# Tuning a nanobody against a flavin reductase-like protein

The target is a flavin reductase-like domain-containing protein from Candidatus Bipolaricaulota. The site combines helices, a short stretch of strand and glycine-rich loops, with several basic side chains and an aspartate.

Target sequence: MTEIAPWKRFDEVQEQVLHGDGAFLVAMDRDGRPNAMTIGWLQLGTVWGRPVCLVLVRPSRYTHGCIEHSGAFTVNVPLGTMAKELAFCGGRSGRDTDKFAELGLRTIPGKKVPLPVLAGCAVAYECRVVAQAKLLPEGIRDAGIRAKYYPRGDFHTLFFGEIAAAWEIAP

Starting nanobody: EVQLVESGGGLVQPGRSLTLSCAASGSDFDFAFMGWYRQAPGKQRELVAAILRSGAVYADSVKGRFTISRDNAKNSIYLQMNSLRPEDTALYYCARSKDFSAEDQYWGQGTQVTVSS

In silico complex, binder last:
Amino acid sequence: MTEIAPWKRFDEVQEQVLHGDGAFLVAMDRDGRPNAMTIGWLQLGTVWGRPVCLVLVRPSRYTHGCIEHSGAFTVNVPLGTMAKELAFCGGRSGRDTDKFAELGLRTIPGKKVPLPVLAGCAVAYECRVVAQAKLLPEGIRDAGIRAKYYPRGDFHTLFFGEIAAAWEIAP
Amino acid sequence: EVQLVESGGGLVQPGRSLTLSCAASGSDFDFAFMGWYRQAPGKQRELVAAILRSGAVYADSVKGRFTISRDNAKNSIYLQMNSLRPEDTALYYCARSKDFSAEDQYWGQGTQVTVSS
Repeated sequence: MTEIAPWKRFDEVQEQVLHGDGAFLVAMDRDGRPNAMTIGWLQLGTVWGRPVCLVLVRPSRYTHGCIEHSGAFTVNVPLGTMAKELAFCGGRSGRDTDKFAELGLRTIPGKKVPLPVLAGCAVAYECRVVAQAKLLPEGIRDAGIRAKYYPRGDFHTLFFGEIAAAWEIAP
Repeated sequence: EVQLVESGGGLVQPGRSLTLSCAASGSDFDFAFMGWYRQAPGKQRELVAAILRSGAVYADSVKGRFTISRDNAKNSIYLQMNSLRPEDTALYYCARSKDFSAEDQYWGQGTQVTVSS
């Protein structure tokens, strides 16, 4: 895999998330096993003068505890491929199944965080969690957002992942 | 809150066809994923077919035999199951992503499909 500037393929990555089938969020569980979750919300930008991937994860998700345990995550963007794998990761909890074994997901060891990146993806970000925040119910001013996304609570945690490295990965 | 109601299951002979329906109610139909899972006795629930933004995806075991489709006016998806085999016997669940992040889903109650002579 070849290191790139954090924003080199920004528009393609955002298009995959905004109009494609999403990306893989990967973290390590307490047993040292990687876990993958499909995400459709990804913010890339500058916070505190640093390049950041901001991801939102509900506390009820298995991946939430994985990120808190590892203090790190990777974001893996397939750029128009892996639609079946994205659907599978979206439909199952890592609590109940070994998604990597089930899908035959190929990994490359991370160089900046102790986590894998996915070899089938075109772009990957290795991220260190530098901050987190929880959405407060009273902080959600749009009643439509609260009604649609939080009818039973389970308000997202915002994980601020400083990008330690960004990679292009050959097919 | 979204409610999903499956219908169309039943007992059929091998080689025959069934169409499953799943109607969604309660909230908007904006989702990253909606599709069908199945669970045979003693096995884990598996993805059968789904509609994503990029199009339809299918499990290898059903590709070419099953077709998923969507009717937005009726807030519904359908699974056309042709050339049914005994191995397709399962409880079929409709599922829809709760939000765009897609790790967790709304689930229907399931509809039984039994393929036997």

All structures and effects on binding are computed, not measured, and may be mistaken. Each variant is built on and compared with the parent sequence, the best design so far. Mutations are always in the nanobody, which is numbered sequentially rather than by an antibody scheme.

## CDR1 and the end of CDR3

The first variant combines Phe29 to Tyr with Tyr106 to Pro, replacing residues that have no lasting target contact. It is a better predicted binder and becomes the parent sequence. Tyr29 makes no steady contact either and Pro106 only grazes target Arg152, but nanobody Gln44 and Arg53 gain hydrogen bonds. The benefit may be indirect, and neither mutation can be credited alone.

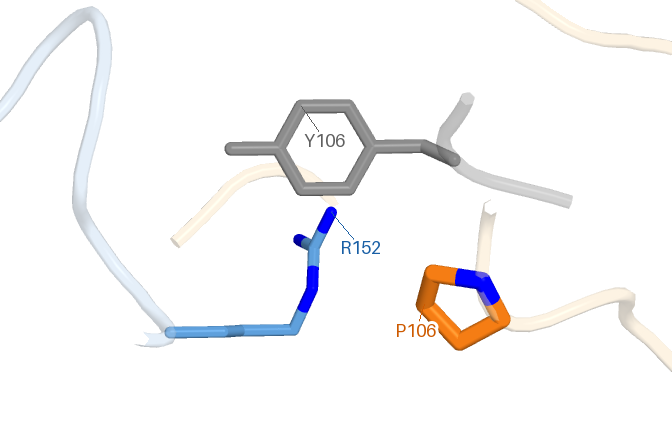
Tyr106 to Pro near target Arg152, with the earlier binder overlaid on the new pose (old side chain gray, new orange, target blue). These views use one predicted model apiece and draw its polar contacts as dashes; the description keeps to bonds found in a majority of the models.

## The CDR2 and CDR3 loops

Leu52 to Tyr and Ser54 to Arg come together in CDR2. Leu52 rests against target Asp21, Ala83 and Ala87, while Ser54 hydrogen-bonds to that aspartate through both backbone and side chain. The result is a far poorer predicted binder, with no reliable placement on the target. The larger side chains may crowd this patch.

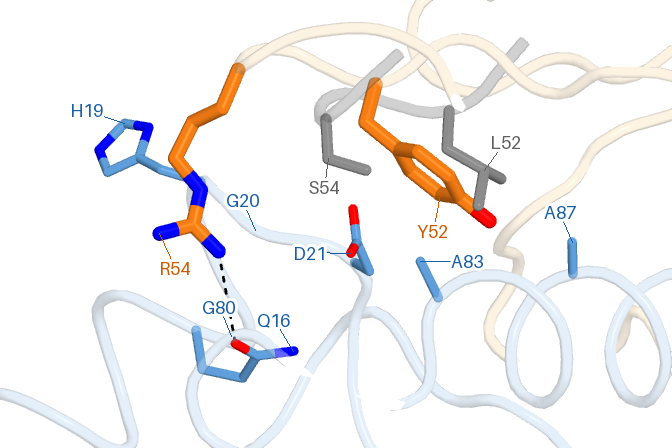
Leu52 to Tyr and Ser54 to Arg, with target Asp21, Ala83 and Ala87.

In CDR3, Phe100 to Pro replaces a ring lying against target Asp21, Gly22 and Thr38 through Gly40. This is a poorer predicted binder. Proline reaches only Thr38 and Gly40, and nanobody Asp99 loses its salt bridges to target Arg58 and Arg61, suggesting both thinner packing and a distorted loop.

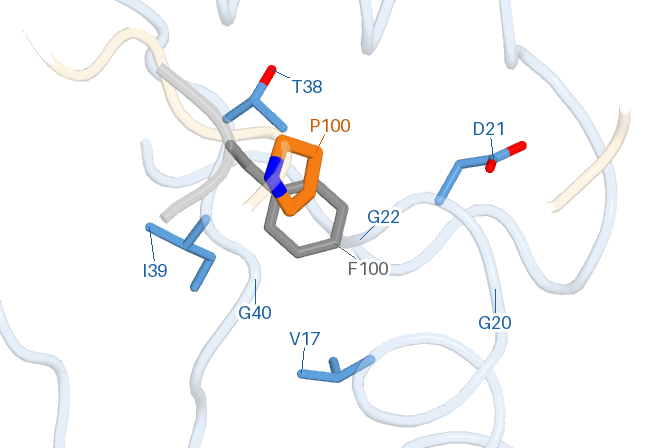
Phe100 to Pro, with target Asp21, Gly22 and Thr38 through Gly40.

Glu103 to Thr shortens a side chain that meets target Arg61, Arg92 and Ser93. Predicted binding is about the same. Threonine merely brushes Arg61, so the glutamate's contacts probably bring little net benefit.

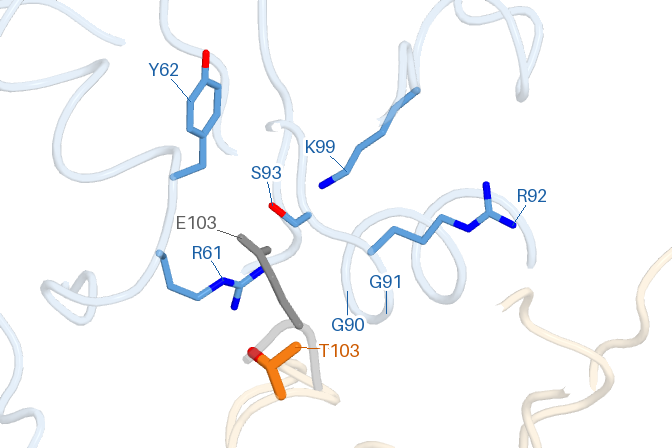
Glu103 to Thr, with target Arg61, Arg92 and Ser93.

Leu52 to Asn puts a polar group of similar size where leucine meets target Asp21, Ala83 and Ala87. The variant is a far poorer predicted binder and finds no convincing pose. The two alanines likely need a nonpolar partner.

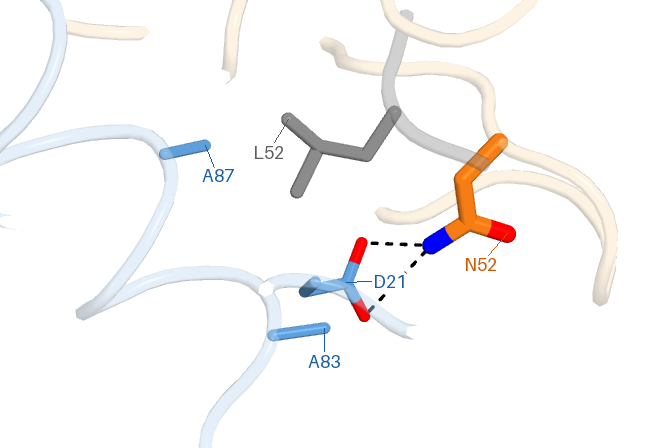
Leu52 to Asn, with target Asp21, Ala83 and Ala87.

Ser101 to Tyr replaces a residue that hydrogen-bonds to target Arg61 and the Gly90 backbone. It yields a comparable predicted binder, and the parent sequence stays. Tyrosine keeps a bond to Arg61 and lies against it and target Met37, but hydrogen bonds lost here and elsewhere may cancel the gain.

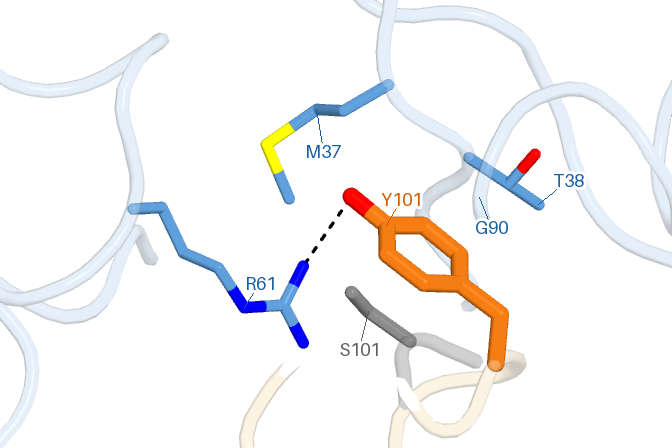
Ser101 to Tyr, with target Met37, Arg61 and Gly90.

Ser54 to Gly removes the hydroxyl that bonds to target Asp21. A far poorer predicted binder results, with no trustworthy pose. Losing that bond and loosening the backbone could both undermine the grip of CDR2.

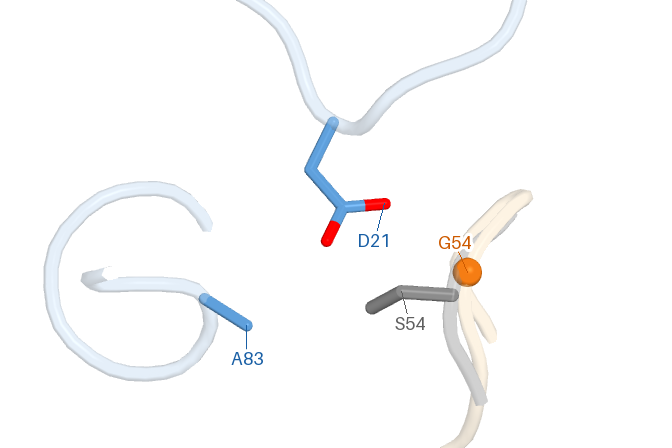
Ser54 to Gly, overlaid on the earlier design's pose, with target Asp21 and Ala83.

## CDR3 beside the target helices

Lys98 to Val changes a residue lying against target Lys148 and Tyr149. This variant is a better predicted binder and is carried forward. Valine keeps both contacts, plausibly without the repulsion between two lysines. CDR1 contacts also shift: nanobody Tyr29 bonds to the target Ala147 backbone, and nanobody Asp30 trades its salt bridge with Lys148 for a backbone hydrogen bond.

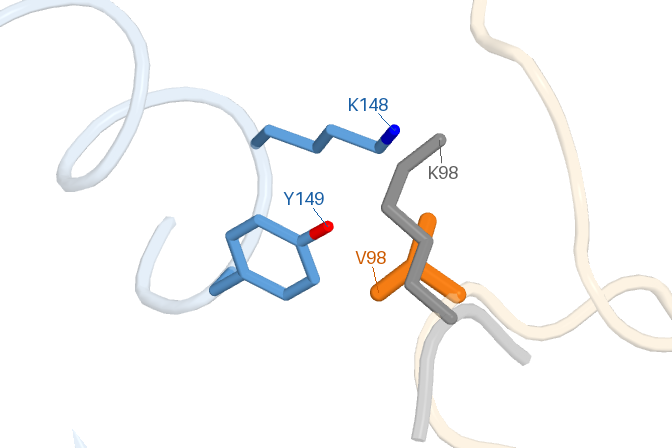
Lys98 to Val, with target Lys148 and Tyr149.

Glu103 to Trp introduces a large aromatic ring where glutamate touches target Arg61, Arg92 and Ser93. The outcome is a better predicted binder and a new parent sequence. Tryptophan settles against target Ala87 and Gly90 and hydrogen-bonds to the Ala87 backbone. Nanobody Tyr58 and Asp99 gain hydrogen bonds, while the recent CDR1 contacts disappear. The small target residues probably leave room for a broad ring to reach the main chain.

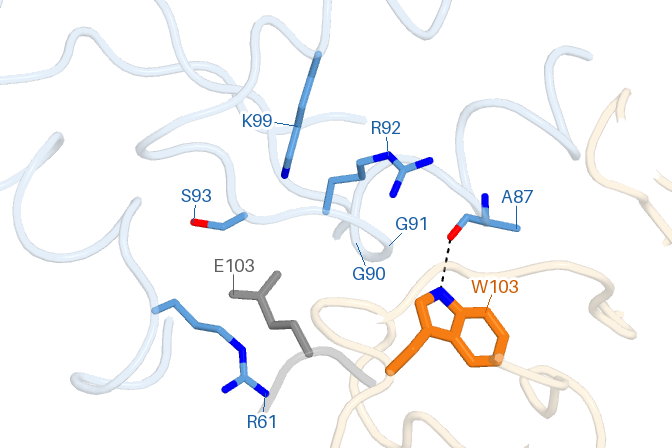
Glu103 to Trp, with target Arg61, Ala87, Gly90 and Arg92.

Trp103 to His offers target Ala87 and Gly90 a smaller ring that can also donate a hydrogen bond. It is a poorer predicted binder. Histidine holds no lasting contact, which suggests that tryptophan's reach and surface area matter.

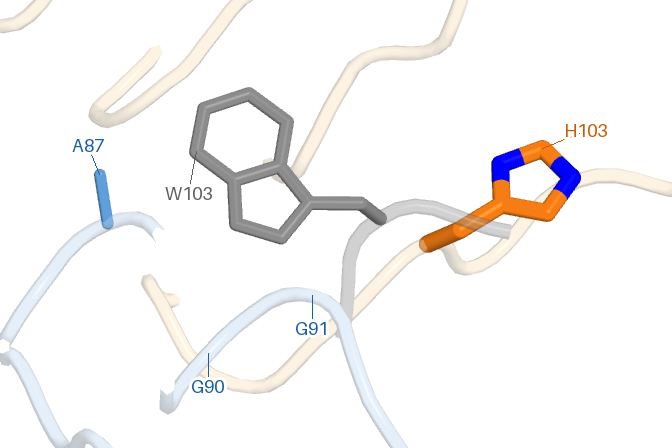
Trp103 to His, with target Ala87, Gly90 and Gly91.

## Arginines in CDR2 and CDR3

Arg53 to Leu replaces a side chain that hydrogen-bonds to the target backbone at Val17, Leu18 and Gly20. The variant is a poorer predicted binder. Leucine preserves the packing against target His19 and Gly20 and the main-chain bond to Asp21, but its side chain cannot donate hydrogen bonds, the likely cost.

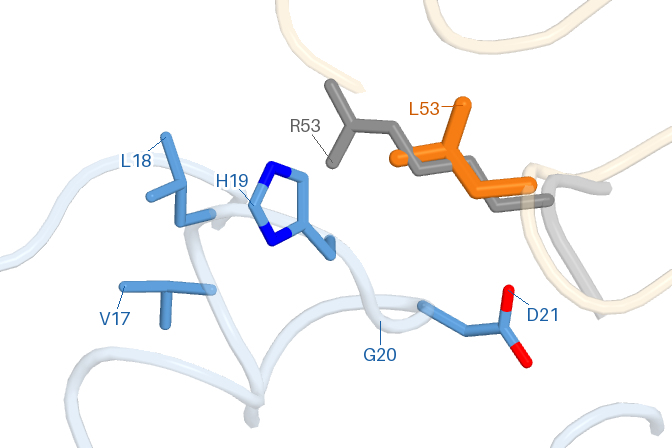
Arg53 to Leu, with target Val17 through Asp21.

Arg96 to Trp alters a residue that only skims target Lys148. This too is a poorer predicted binder. Trp96 has no steady target partner, so direct contacts explain little. Nanobody Asp99 loses its packing against target Trp41, possibly reflecting a shift in CDR3.

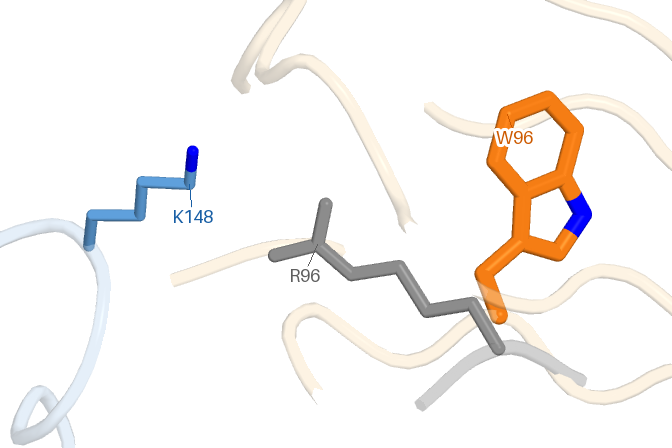
Arg96 to Trp, with target Lys148.

## CDR2 and the adjoining framework

Leu52 to Trp and Ser54 to His place rings at the positions that hold target Asp21 and, through leucine, Ala83 and Ala87. Together they make a far poorer predicted binder. Trp52 keeps leucine's partners and even bonds to Asp21, but His54 loses serine's hydrogen bonds, and nanobody Leu47 parts from target Ala87 and Phe88. Either the added bulk or the missing serine could be responsible.

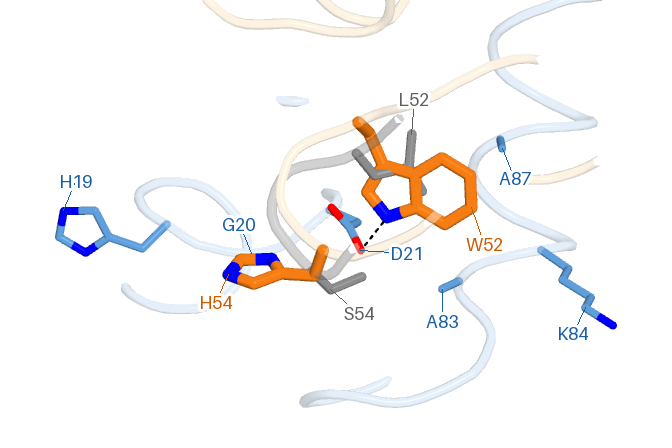
Leu52 to Trp and Ser54 to His, with target His19, Asp21, Ala83 and Ala87.

Ala50 to Ser adds a hydroxyl to a residue in glancing contact with target Ala87. It is a far poorer predicted binder. Serine still only grazes Ala87, but nanobody Leu47 leaves target Ala87 and Phe88, and nanobody Phe33 leaves target Asp21. The direct contact does not explain so large a drop; a polar group may disturb the surrounding packing.

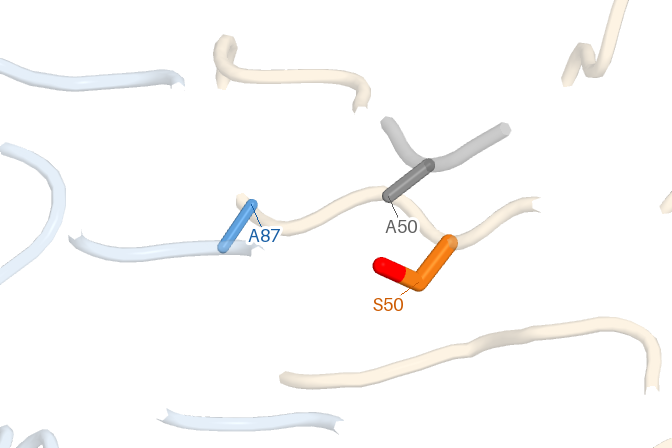
Ala50 to Ser, with target Ala87.

## The middle of CDR3

Asp99 to Ser is paired with Ser101 to Phe. Asp99 forms salt bridges with target Arg58 and Arg61, bonds to Gly40 and His156, and touches Trp41. Ser101 meets target Met37 and bonds to Arg61. The pair gives a far poorer predicted binder. Ser99 has no lasting contact, Phe101 lies against target Gly90, and nanobody Trp103 loses target Ala87. Because tyrosine is tolerated at 101 in an earlier parent sequence, losing the aspartate is the likelier cause, though no variant isolates it.

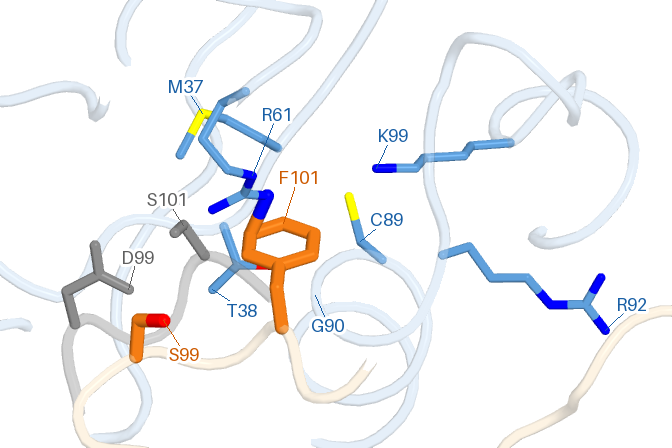
Asp99 to Ser and Ser101 to Phe, with target Met37, Arg61 and Gly90.

## The whole interface

The best design carries Phe29 to Tyr, Lys98 to Val, Glu103 to Trp and Tyr106 to Pro, and is a far better predicted binder than the start.

Final nanobody: EVQLVESGGGLVQPGRSLTLSCAASGSDYDFAFMGWYRQAPGKQRELVAAILRSGAVYADSVKGRFTISRDNAKNSIYLQMNSLRPEDTALYYCARSVDFSAWDQPWGQGTQVTVSS

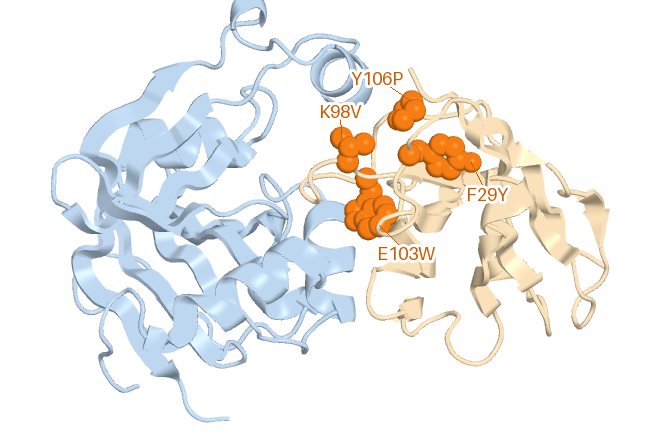
The final complex, with the target pale blue, the nanobody pale orange and the mutated side chains as orange spheres.

The predictions favor a binder that grips with both CDR2 and CDR3. In CDR2, they favor a small nonpolar Ala50, Leu52 against the target's helical alanines, Arg53 donating hydrogen bonds to the target backbone, and Ser54 holding target Asp21. In CDR3, they favor an uncharged Val98 beside target Lys148, aromatic Phe100 and Trp103 over glycine-rich surfaces, and probably an acidic Asp99 facing target Arg58 and Arg61. Position 101 accepts serine or tyrosine.

They argue against polar replacements at 50 or 52, bulky pairs at 52 and 54, glycine at 54, smaller rings at 100 or 103, and hydrophobic replacements for Arg53 or Arg96.